The binder, a nanobody, covers a helix, a loop and a neighbouring strand of a GGDEF domain-containing protein from Sulfolobaceae. The helix presents a mixture of hydrophobic and charged side chains, and the loop is acidic.

Target sequence: MDGIKAGLLKLKEITQDVKVFRFEDQYTLVGIAKVGCRDKSKIVDAVLDEVYKHGDEFNLTILLLTRDSFEKIKDSLGEDITERVLAGSEEVL

Starting nanobody: QVQLVESGGGLVQAEGSLRLSCLVSGDDVYFGLMGWYRQAPGKQREFVARITSGGSTTYADSVRGRFTISKDNSKKTLYLQMGSLQPEDTAVYYCRLTNFRPYWGQGTQVTVSS

The two are predicted to dock like this:
């Protein structure tokens, strides 16, 4: 879980807003931006580097979305655990 | 859309060597985080090695110094060079790619006999 928090914080440096969702053993990190992101692969690479510095293994999906796109799909992503992760309560696993 | 195909597995004598390959195919594929995992009979799948897009490598303690992960972006191929193989390295080896989402290969069997 330290890795997920590190990845979330890294994504927060780059995008307007961030969320993390959990469904079973799947994690989805979402970066929300005003317009379509340029250089999506560079952003994803930077986030993955931060996540996997901690040695943990995750089934991780990274979405870079506009607000409108996020609102269309958010209910399909599982439980919003963003505040729990940021507060350091990730041991719920 | 993305497919990972492992090859290079087989039967090898203890102390022998083997090189696994993982070919990545699909539209607009870029290399993010790639890695090798393995699963022995009756055990959980375990991490073996990973390589980042920038080339940084990480290894499980059980293989450090014996295995080398590498990639060739022009060939869209991930490699695992396995040396000093022991019977406990016997497992199905899986290739994994994580970019926007995780992708897994079907696995290739490695069997190390004494």
């Amino acid at each position: 879980m330290d890795g997920i928090k590190a990845g979330l914080l890294k994504l927060k440096e780059i995008t307007q807003d961030v969320k993390v969702f959990r469904f079973e053993d799947q994690y989805t990190l979402v970066g929300i931006a005003k317009v379509g992101c340029r250089d999506k692969s560079k952003i994803v690479d930077a986030v993955l580097d931060e996540v996997y510095k901690h040695g943990d293994e995750f089934n991780l999906t990274i979405l870079l979305l506009t607000r409108d796109s996020f609102e269309k799909i958010k209910d399909s992503l599982g439980e919003d655990i963003t505040e729990r992760v940021l507060a350091g309560s990730e041991e719920v696993l | 859309q993305v497919q990972l195909v492992e090859s290079g597995g087989g039967l090898v004598q203890a102390e022998g060597s083997l090189r696994l390959s993982c070919l990545v195919s699909g539209d607009d594929v870029y290399f993010g985080l790639m890695g090798w995992y393995r699963q022995a009979p009756g055990k959980q799948r375990e991490f073996v090695a990973r390589i980042t897009s920038g080339g940084s490598t990480t290894y499980a303690d059980s293989v450090r110094g014996r295995f080398t992960i590498s990639k060739d972006n022009s060939k869209k191929t991930l490699y695992l060079q396995m040396g000093s193989l022991q019977p406990e390295d016997t497992a199905v080896y899986y290739c994994r790619l994580t970019n926007f989402r995780p992708y897994w290969g079907q696995g290739t069997q490695v069997t190390v006999s004494s």

Nothing here is measured: structures and outcomes alike are computed predictions. Residues are numbered sequentially along each chain, not by an antibody scheme. Every edit is to the nanobody, and each mutant is compared with the template, the best design so far.

## Mutant 1

Y30F/R96Q, modelled against the target, gives a loss in affinity. The template's Tyr30, in CDR1, rests on target Ser41 and Asp45, while its CDR3 Arg96 forms a salt bridge with target Glu57 and hydrogen-bonds to the Phe58 backbone. The mutant has no reliable pose, but glutamine cannot supply that charge.

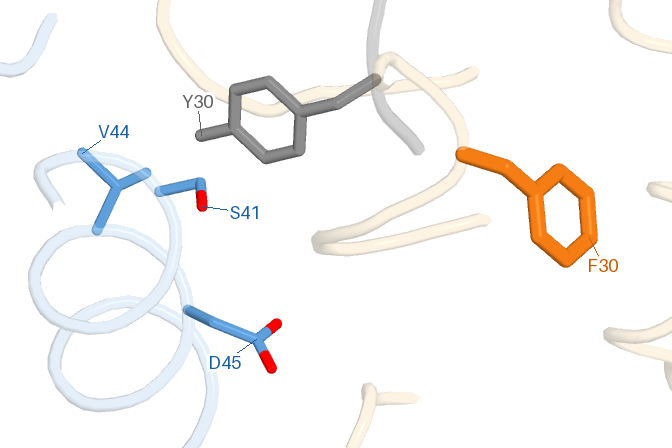
Y30F beside target Ser41, Val44 and Asp45, with the old side chain gray, the new one orange and the target blue. Throughout, dashed lines are the polar contacts of just the one model drawn; some don't hold up in repeat predictions, and the text doesn't count them.

## Mutant 2

Predicted binding for Y30S/L33A/T52N is far weaker than for the template. The binder's Leu33 (CDR1) lies against target Tyr52, and its Thr52 (CDR2) grazes target Asp49. The mutant's placement is uncertain; shrinking both Tyr30 and Leu33 may leave too little surface against the helix.

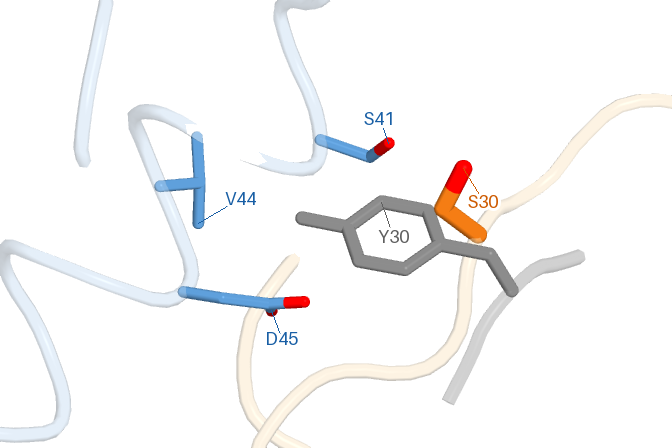
Y30S laid onto the template's pose, near target Ser41, Val44 and Asp45.

## Mutant 3

Put simply, L33I/S53Y is expected to make the binder hold less tightly. Its Ser53, in CDR2, hydrogen-bonds to target Asp45, and tyrosine would put its hydroxyl much farther out. Isoleucine keeps position 33 hydrophobic, but without a dependable pose I cannot separate the effects.

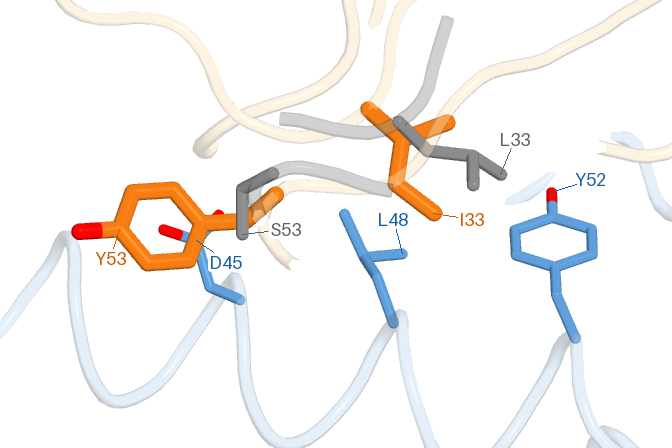
L33I/S53Y with target Asp45, Leu48 and Tyr52.

## Mutant 4

When N99Q/F100V/P102Y is modelled, the complex is strongly destabilized. In the template's CDR3, Phe100 packs against target Lys40 and Val44 and makes a main-chain hydrogen bond with Ile62, while Asn99 and Pro102 only brush the target. No clear pose emerges, though losing the ring could be costly.

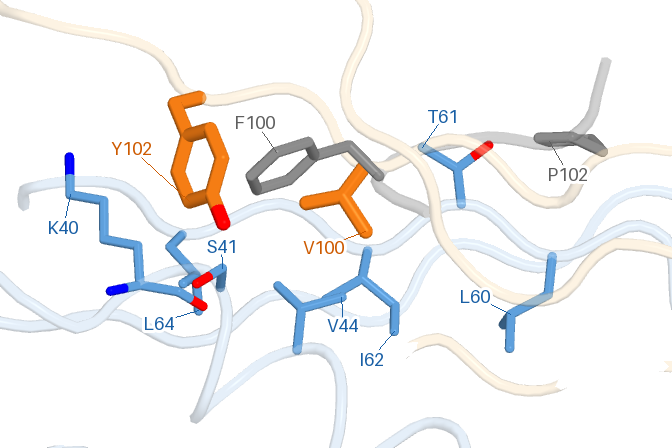
F100V/P102Y among target Lys40, Val44, Leu60, Thr61 and Ile62.

## Mutant 5

The prediction for Y30W/L33E is that binding is sharply down. Tryptophan enlarges the binder's ring near target Ser41 and Asp45, and glutamate replaces the leucine on target Tyr52. The geometry is unresolved, but a carboxylate there may be unwelcome so close to the helix's aspartates.

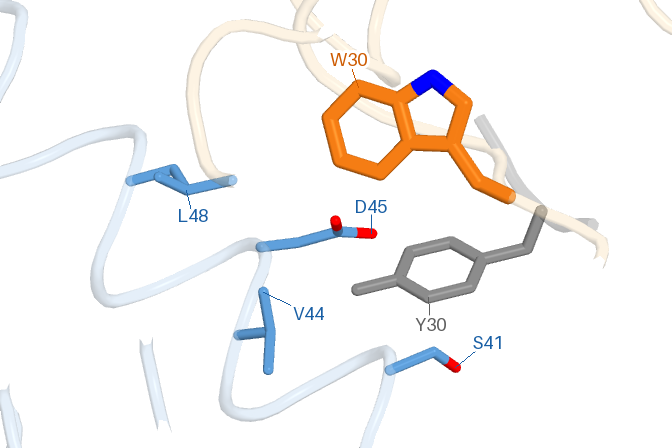
Y30W laid onto the template's pose, by target Ser41, Val44, Asp45 and Leu48.

## Mutant 6

In the calculation, T52N/N99S/F100I appears to compromise binding. The binder's Thr52 and Asn99 make only glancing contacts, so I suspect the loss of its Phe100 ring from target Lys40 and Val44. There is no trustworthy pose to check this against.

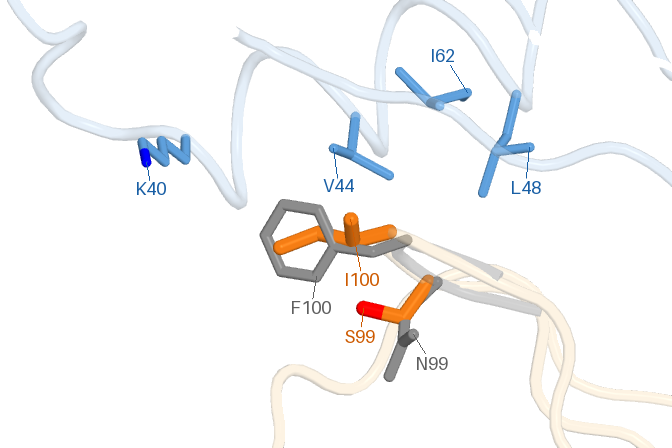
N99S/F100I near target Lys40, Val44, Leu48 and Ile62.

## Mutant 7

Y30R/S53Y shows a large loss in computed affinity. Both original binder residues touch target Asp45. Arginine could in principle pair with that carboxylate, but the mutant finds no settled position to support the idea.

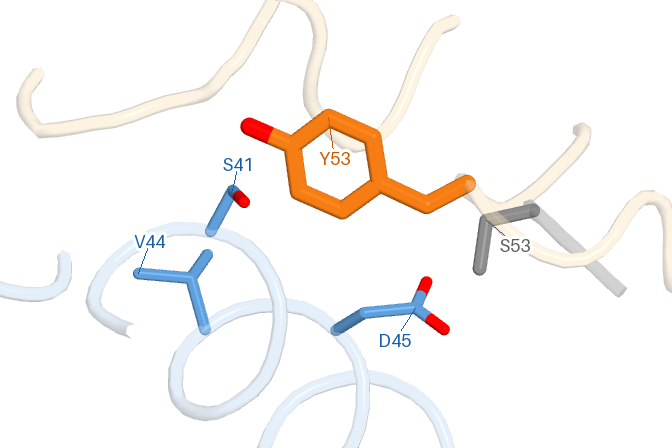
S53Y facing target Ser41, Val44 and Asp45.

## Mutant 8

Modelled binding for L33M/S53E seems much weaker than for the template. Methionine is a more flexible substitute for the leucine on target Tyr52, and glutamate puts negative charge where serine hydrogen-bonds to target Asp45. Repulsion is plausible, although the docking is too uncertain to show it.

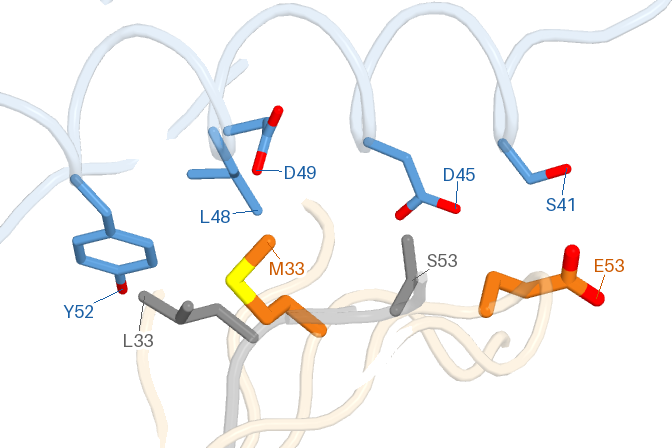
L33M/S53E alongside target Asp45, Leu48, Asp49 and Tyr52.

## Mutant 9

Y30R/P102N is predicted to make the binder stick far less tightly. It gives up the ring on target Ser41 and Asp45, and frees the CDR3 backbone where proline skims target Leu60 and Thr61. With no firm pose, contacts offer no explanation.

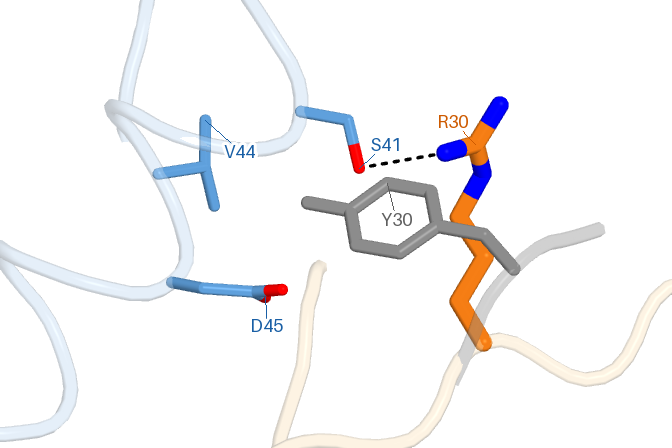
Y30R next to target Ser41, Val44 and Asp45.

## Mutant 10

With Y30S/G32A/P102N, the modelled complex is greatly destabilized. Besides replacing the binder's Tyr30 and Pro102, this adds a methyl group at its Gly32, just within reach of target Asp45. Crowding is possible, but the mutant cannot be placed reliably.

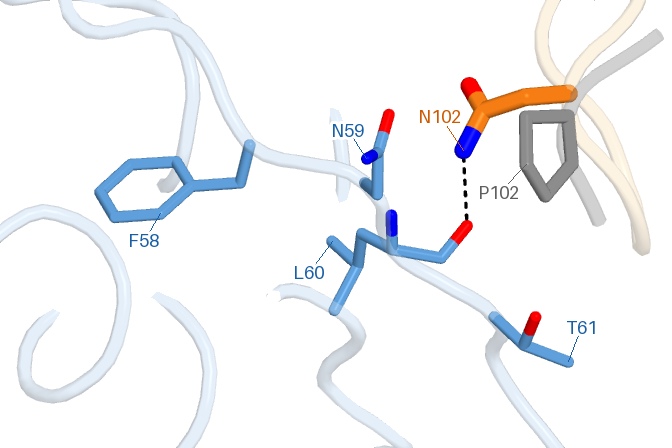
P102N beside target Phe58, Asn59, Leu60 and Thr61.

## Mutant 11

For L33E/F100W, the computed call is that binding is well down. The hydrophobic partner of target Tyr52 again becomes an acid, and the ring on target Lys40 and Val44 grows. The pose is indeterminate, and either edit could be responsible.

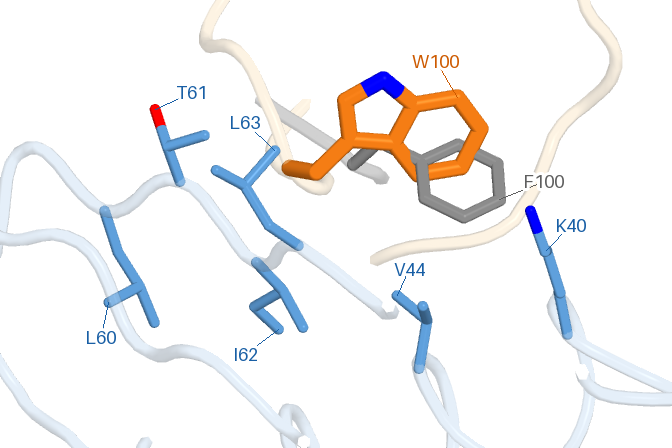
F100W laid onto the template's pose, near target Lys40, Val44, Thr61 and Ile62.

## Mutant 12

S53R/F100A appears to weaken predicted binding. Arginine offers a positive charge in place of serine's hydrogen bond to target Asp45, while alanine removes the ring covering target Val44. No convincing pose shows whether a salt bridge forms.

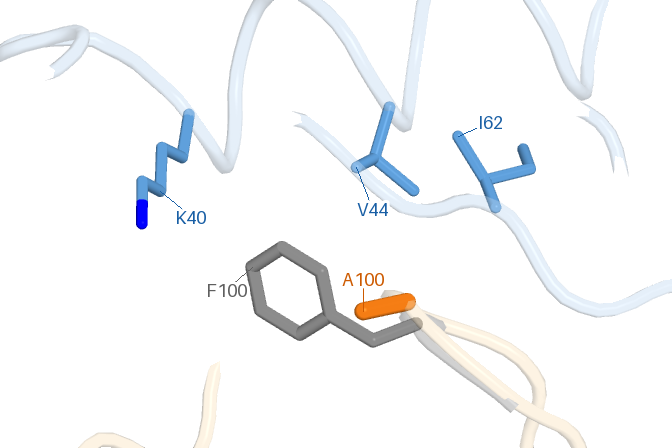
F100A opposite target Lys40, Val44 and Ile62.

## Mutant 13

S53W/F100H/R101V gives a loss in modelled affinity. The binder's small Ser53 becomes bulky, its Phe100 becomes more polar, and its Arg101, which leans on target Thr61, is shortened. Three interface residues change together, and their new arrangement is unclear.

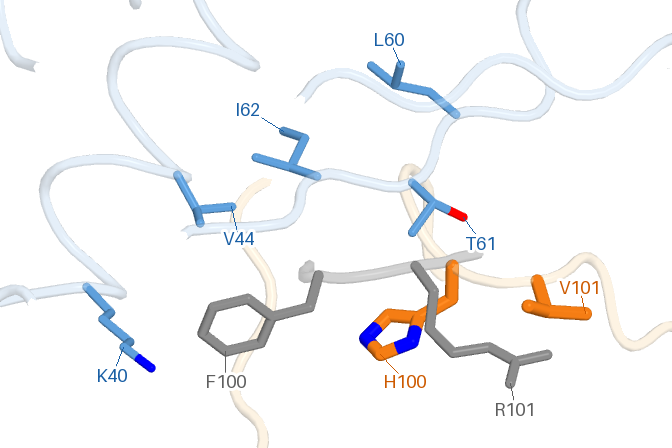
F100H/R101V laid onto the template's pose, with target Lys40, Val44, Thr61 and Ile62.

## Mutant 14

Expected binding for Y30K/S53G/P102N falls far below the template's. The ring and the serine hydroxyl that meet target Asp45 both go, and glycine and the loss of proline could loosen two loops. Lacking a secure pose, that remains conjecture.

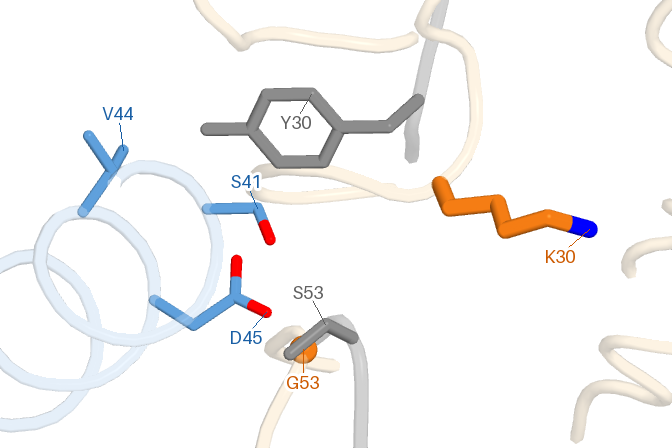
Y30K/S53G by target Ser41, Val44 and Asp45.

## Mutant 15

In short, L33F/R50N should make the binder grip much less tightly, by prediction. The template's Arg50, in CDR2, joins Leu33 against target Tyr52 and forms a salt bridge with target Glu57. The mutant's orientation is doubtful, but asparagine has neither arginine's reach nor its charge.

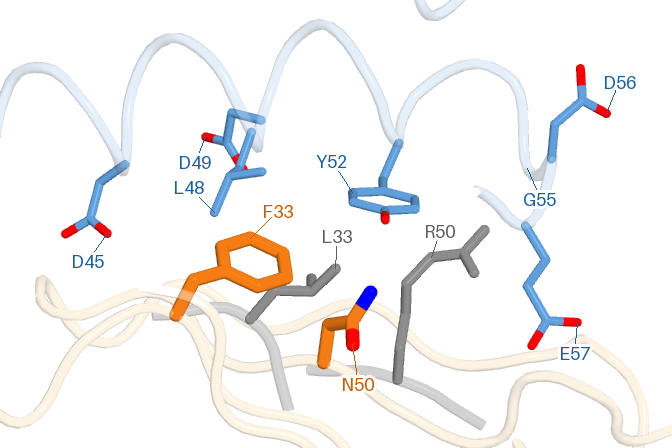
L33F/R50N with target Leu48, Tyr52, Asp56 and Glu57.

## Mutant 16

When Y30W/T52V/P102N is modelled, the complex is stabilized, and this becomes the template. Curiously, the binder's Trp30 makes no persistent contact. Instead its Phe31 packs against target Ser41 and Val44, and its Gly32 backbone hydrogen-bonds to target Asp45. The binder's Val52 now rests on target Asp49, where threonine only grazed it, while Asn102 stays as marginal as proline was.

Some contacts go: binder Tyr37 stops packing on target Glu57, and the hydrogen bonds from binder Ser53 to target Asp45 and from binder Arg96 to the target's Phe58 backbone are lost. I infer that CDR1 sits better on the helix, but no single edit earns the credit. Y30W and P102N both appeared in losing combinations, so context seems to matter.

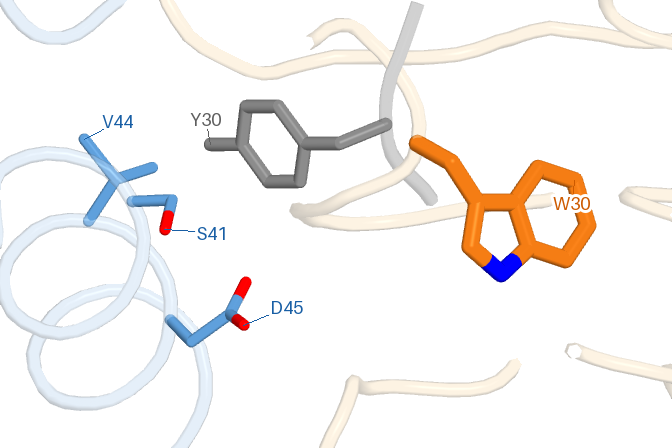
Y30W near target Ser41, Val44 and Asp45.

## Mutant 17

The forecast for L33V/F100N is that binding is down. In the new template, Phe100 packs against target Lys40, Val44 and Leu64, and Leu33 still meets target Tyr52. The mutant has no well-defined pose; small, polar asparagine would presumably cover that largely hydrophobic patch poorly.

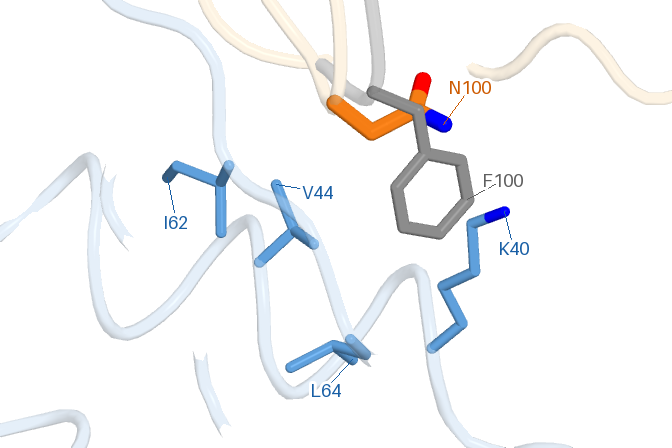
F100N beside target Lys40, Val44, Ile62 and Leu64.

## Mutant 18

In the model, L33I/T98D appears to boost binding greatly, and both edits are carried forward. The binder's Ile33 reaches target Leu48 as well as Tyr52. Its Thr98 only skims target Leu48 and Leu60, whereas Asp98 packs against target Tyr52 and hydrogen-bonds to it, a natural pairing of carboxylate and phenol.

Contacts with the acidic loop also shift. Binder Tyr37 trades its hydrogen bond to target Glu57 for one to the Asp56 backbone, and binder Phe47 moves from Glu57 to Asp56. The salt bridge to target Glu57 from binder Arg50 gives way to one from framework Arg45. Holding the target's Tyr52 with both new residues may explain the gain, though neither edit is tested alone.

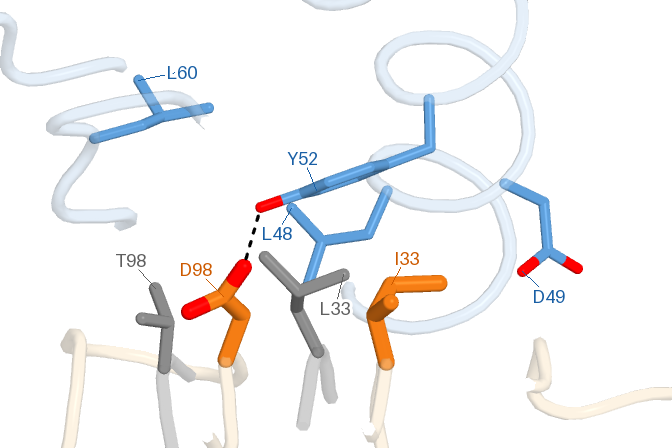
L33I/T98D with target Leu48, Asp49, Tyr52 and Leu60.

## Mutant 19

I33V/N102K brings a large loss in predicted affinity. The binder's Val33 still touches target Leu48 and Tyr52, but Lys102 hydrogen-bonds to the target's Phe58 backbone, where the template's Asn102 now engages that of Leu60. Binder Arg96 switches from the Phe58 backbone to target Tyr52, and the Ser53 backbone gains a hydrogen bond to target Asp49. Meanwhile binder Asp98 stops packing on target Tyr52, and binder Arg45 loses its salt bridge. The new bonds apparently do not compensate.

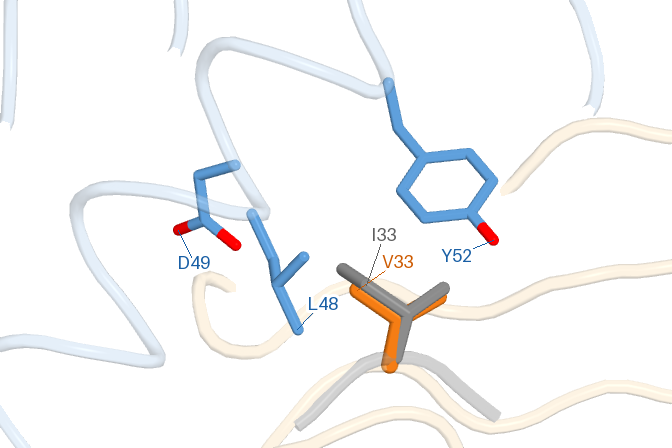
I33V against target Leu48, Asp49 and Tyr52.

## What the target wants

The best design is mutant 18, carrying Y30W/L33I/T52V/T98D/P102N, with a confidently modelled interface and far stronger predicted binding than the start.

Final sequence: QVQLVESGGGLVQAEGSLRLSCLVSGDDVWFGIMGWYRQAPGKQREFVARIVSGGSTTYADSVRGRFTISKDNSKKTLYLQMGSLQPEDTAVYYCRLDNFRNYWGQGTQVTVSS

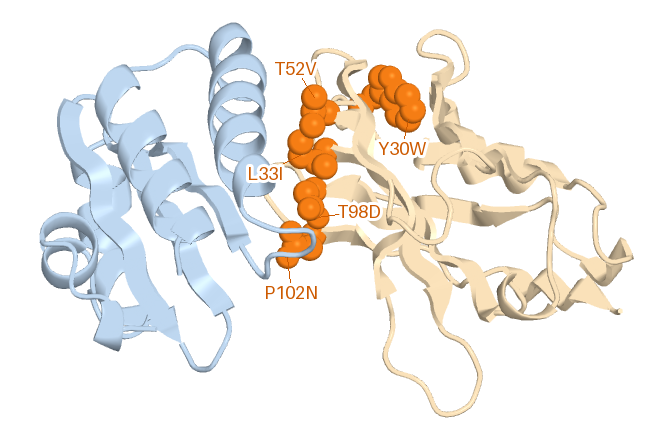
The final complex, target pale blue and binder pale orange, with side chains that differ from the start as orange spheres.

Along the helix, the predictions favor hydrophobic cover: binder Phe31 over target Ser41 and Val44, Ile33 on target Leu48 and Tyr52, and Phe100 on target Lys40 and Val44. Polar partners complete it, with binder Asp98 bonding to target Tyr52, the Gly32 backbone to target Asp45, and a small Ser53 to target Asp49.

At the loop they favor positive charge: binder Arg50 for target Asp56, and Arg45 and Arg96 for target Glu57, flanked by the framework aromatics Tyr37, Phe47 and Trp104. The target's strand offers its backbone, at Ile62 to the main chain of binder Phe100 and at Leu60 to binder Asn102.

They disfavor replacing the binder's Phe100, Ser53, Arg50 or Arg96, and shrinking its residue 33 or making it acidic. Every mutant has several edits, and most losers lack a usable pose, so these cautions rest on combinations rather than isolated substitutions.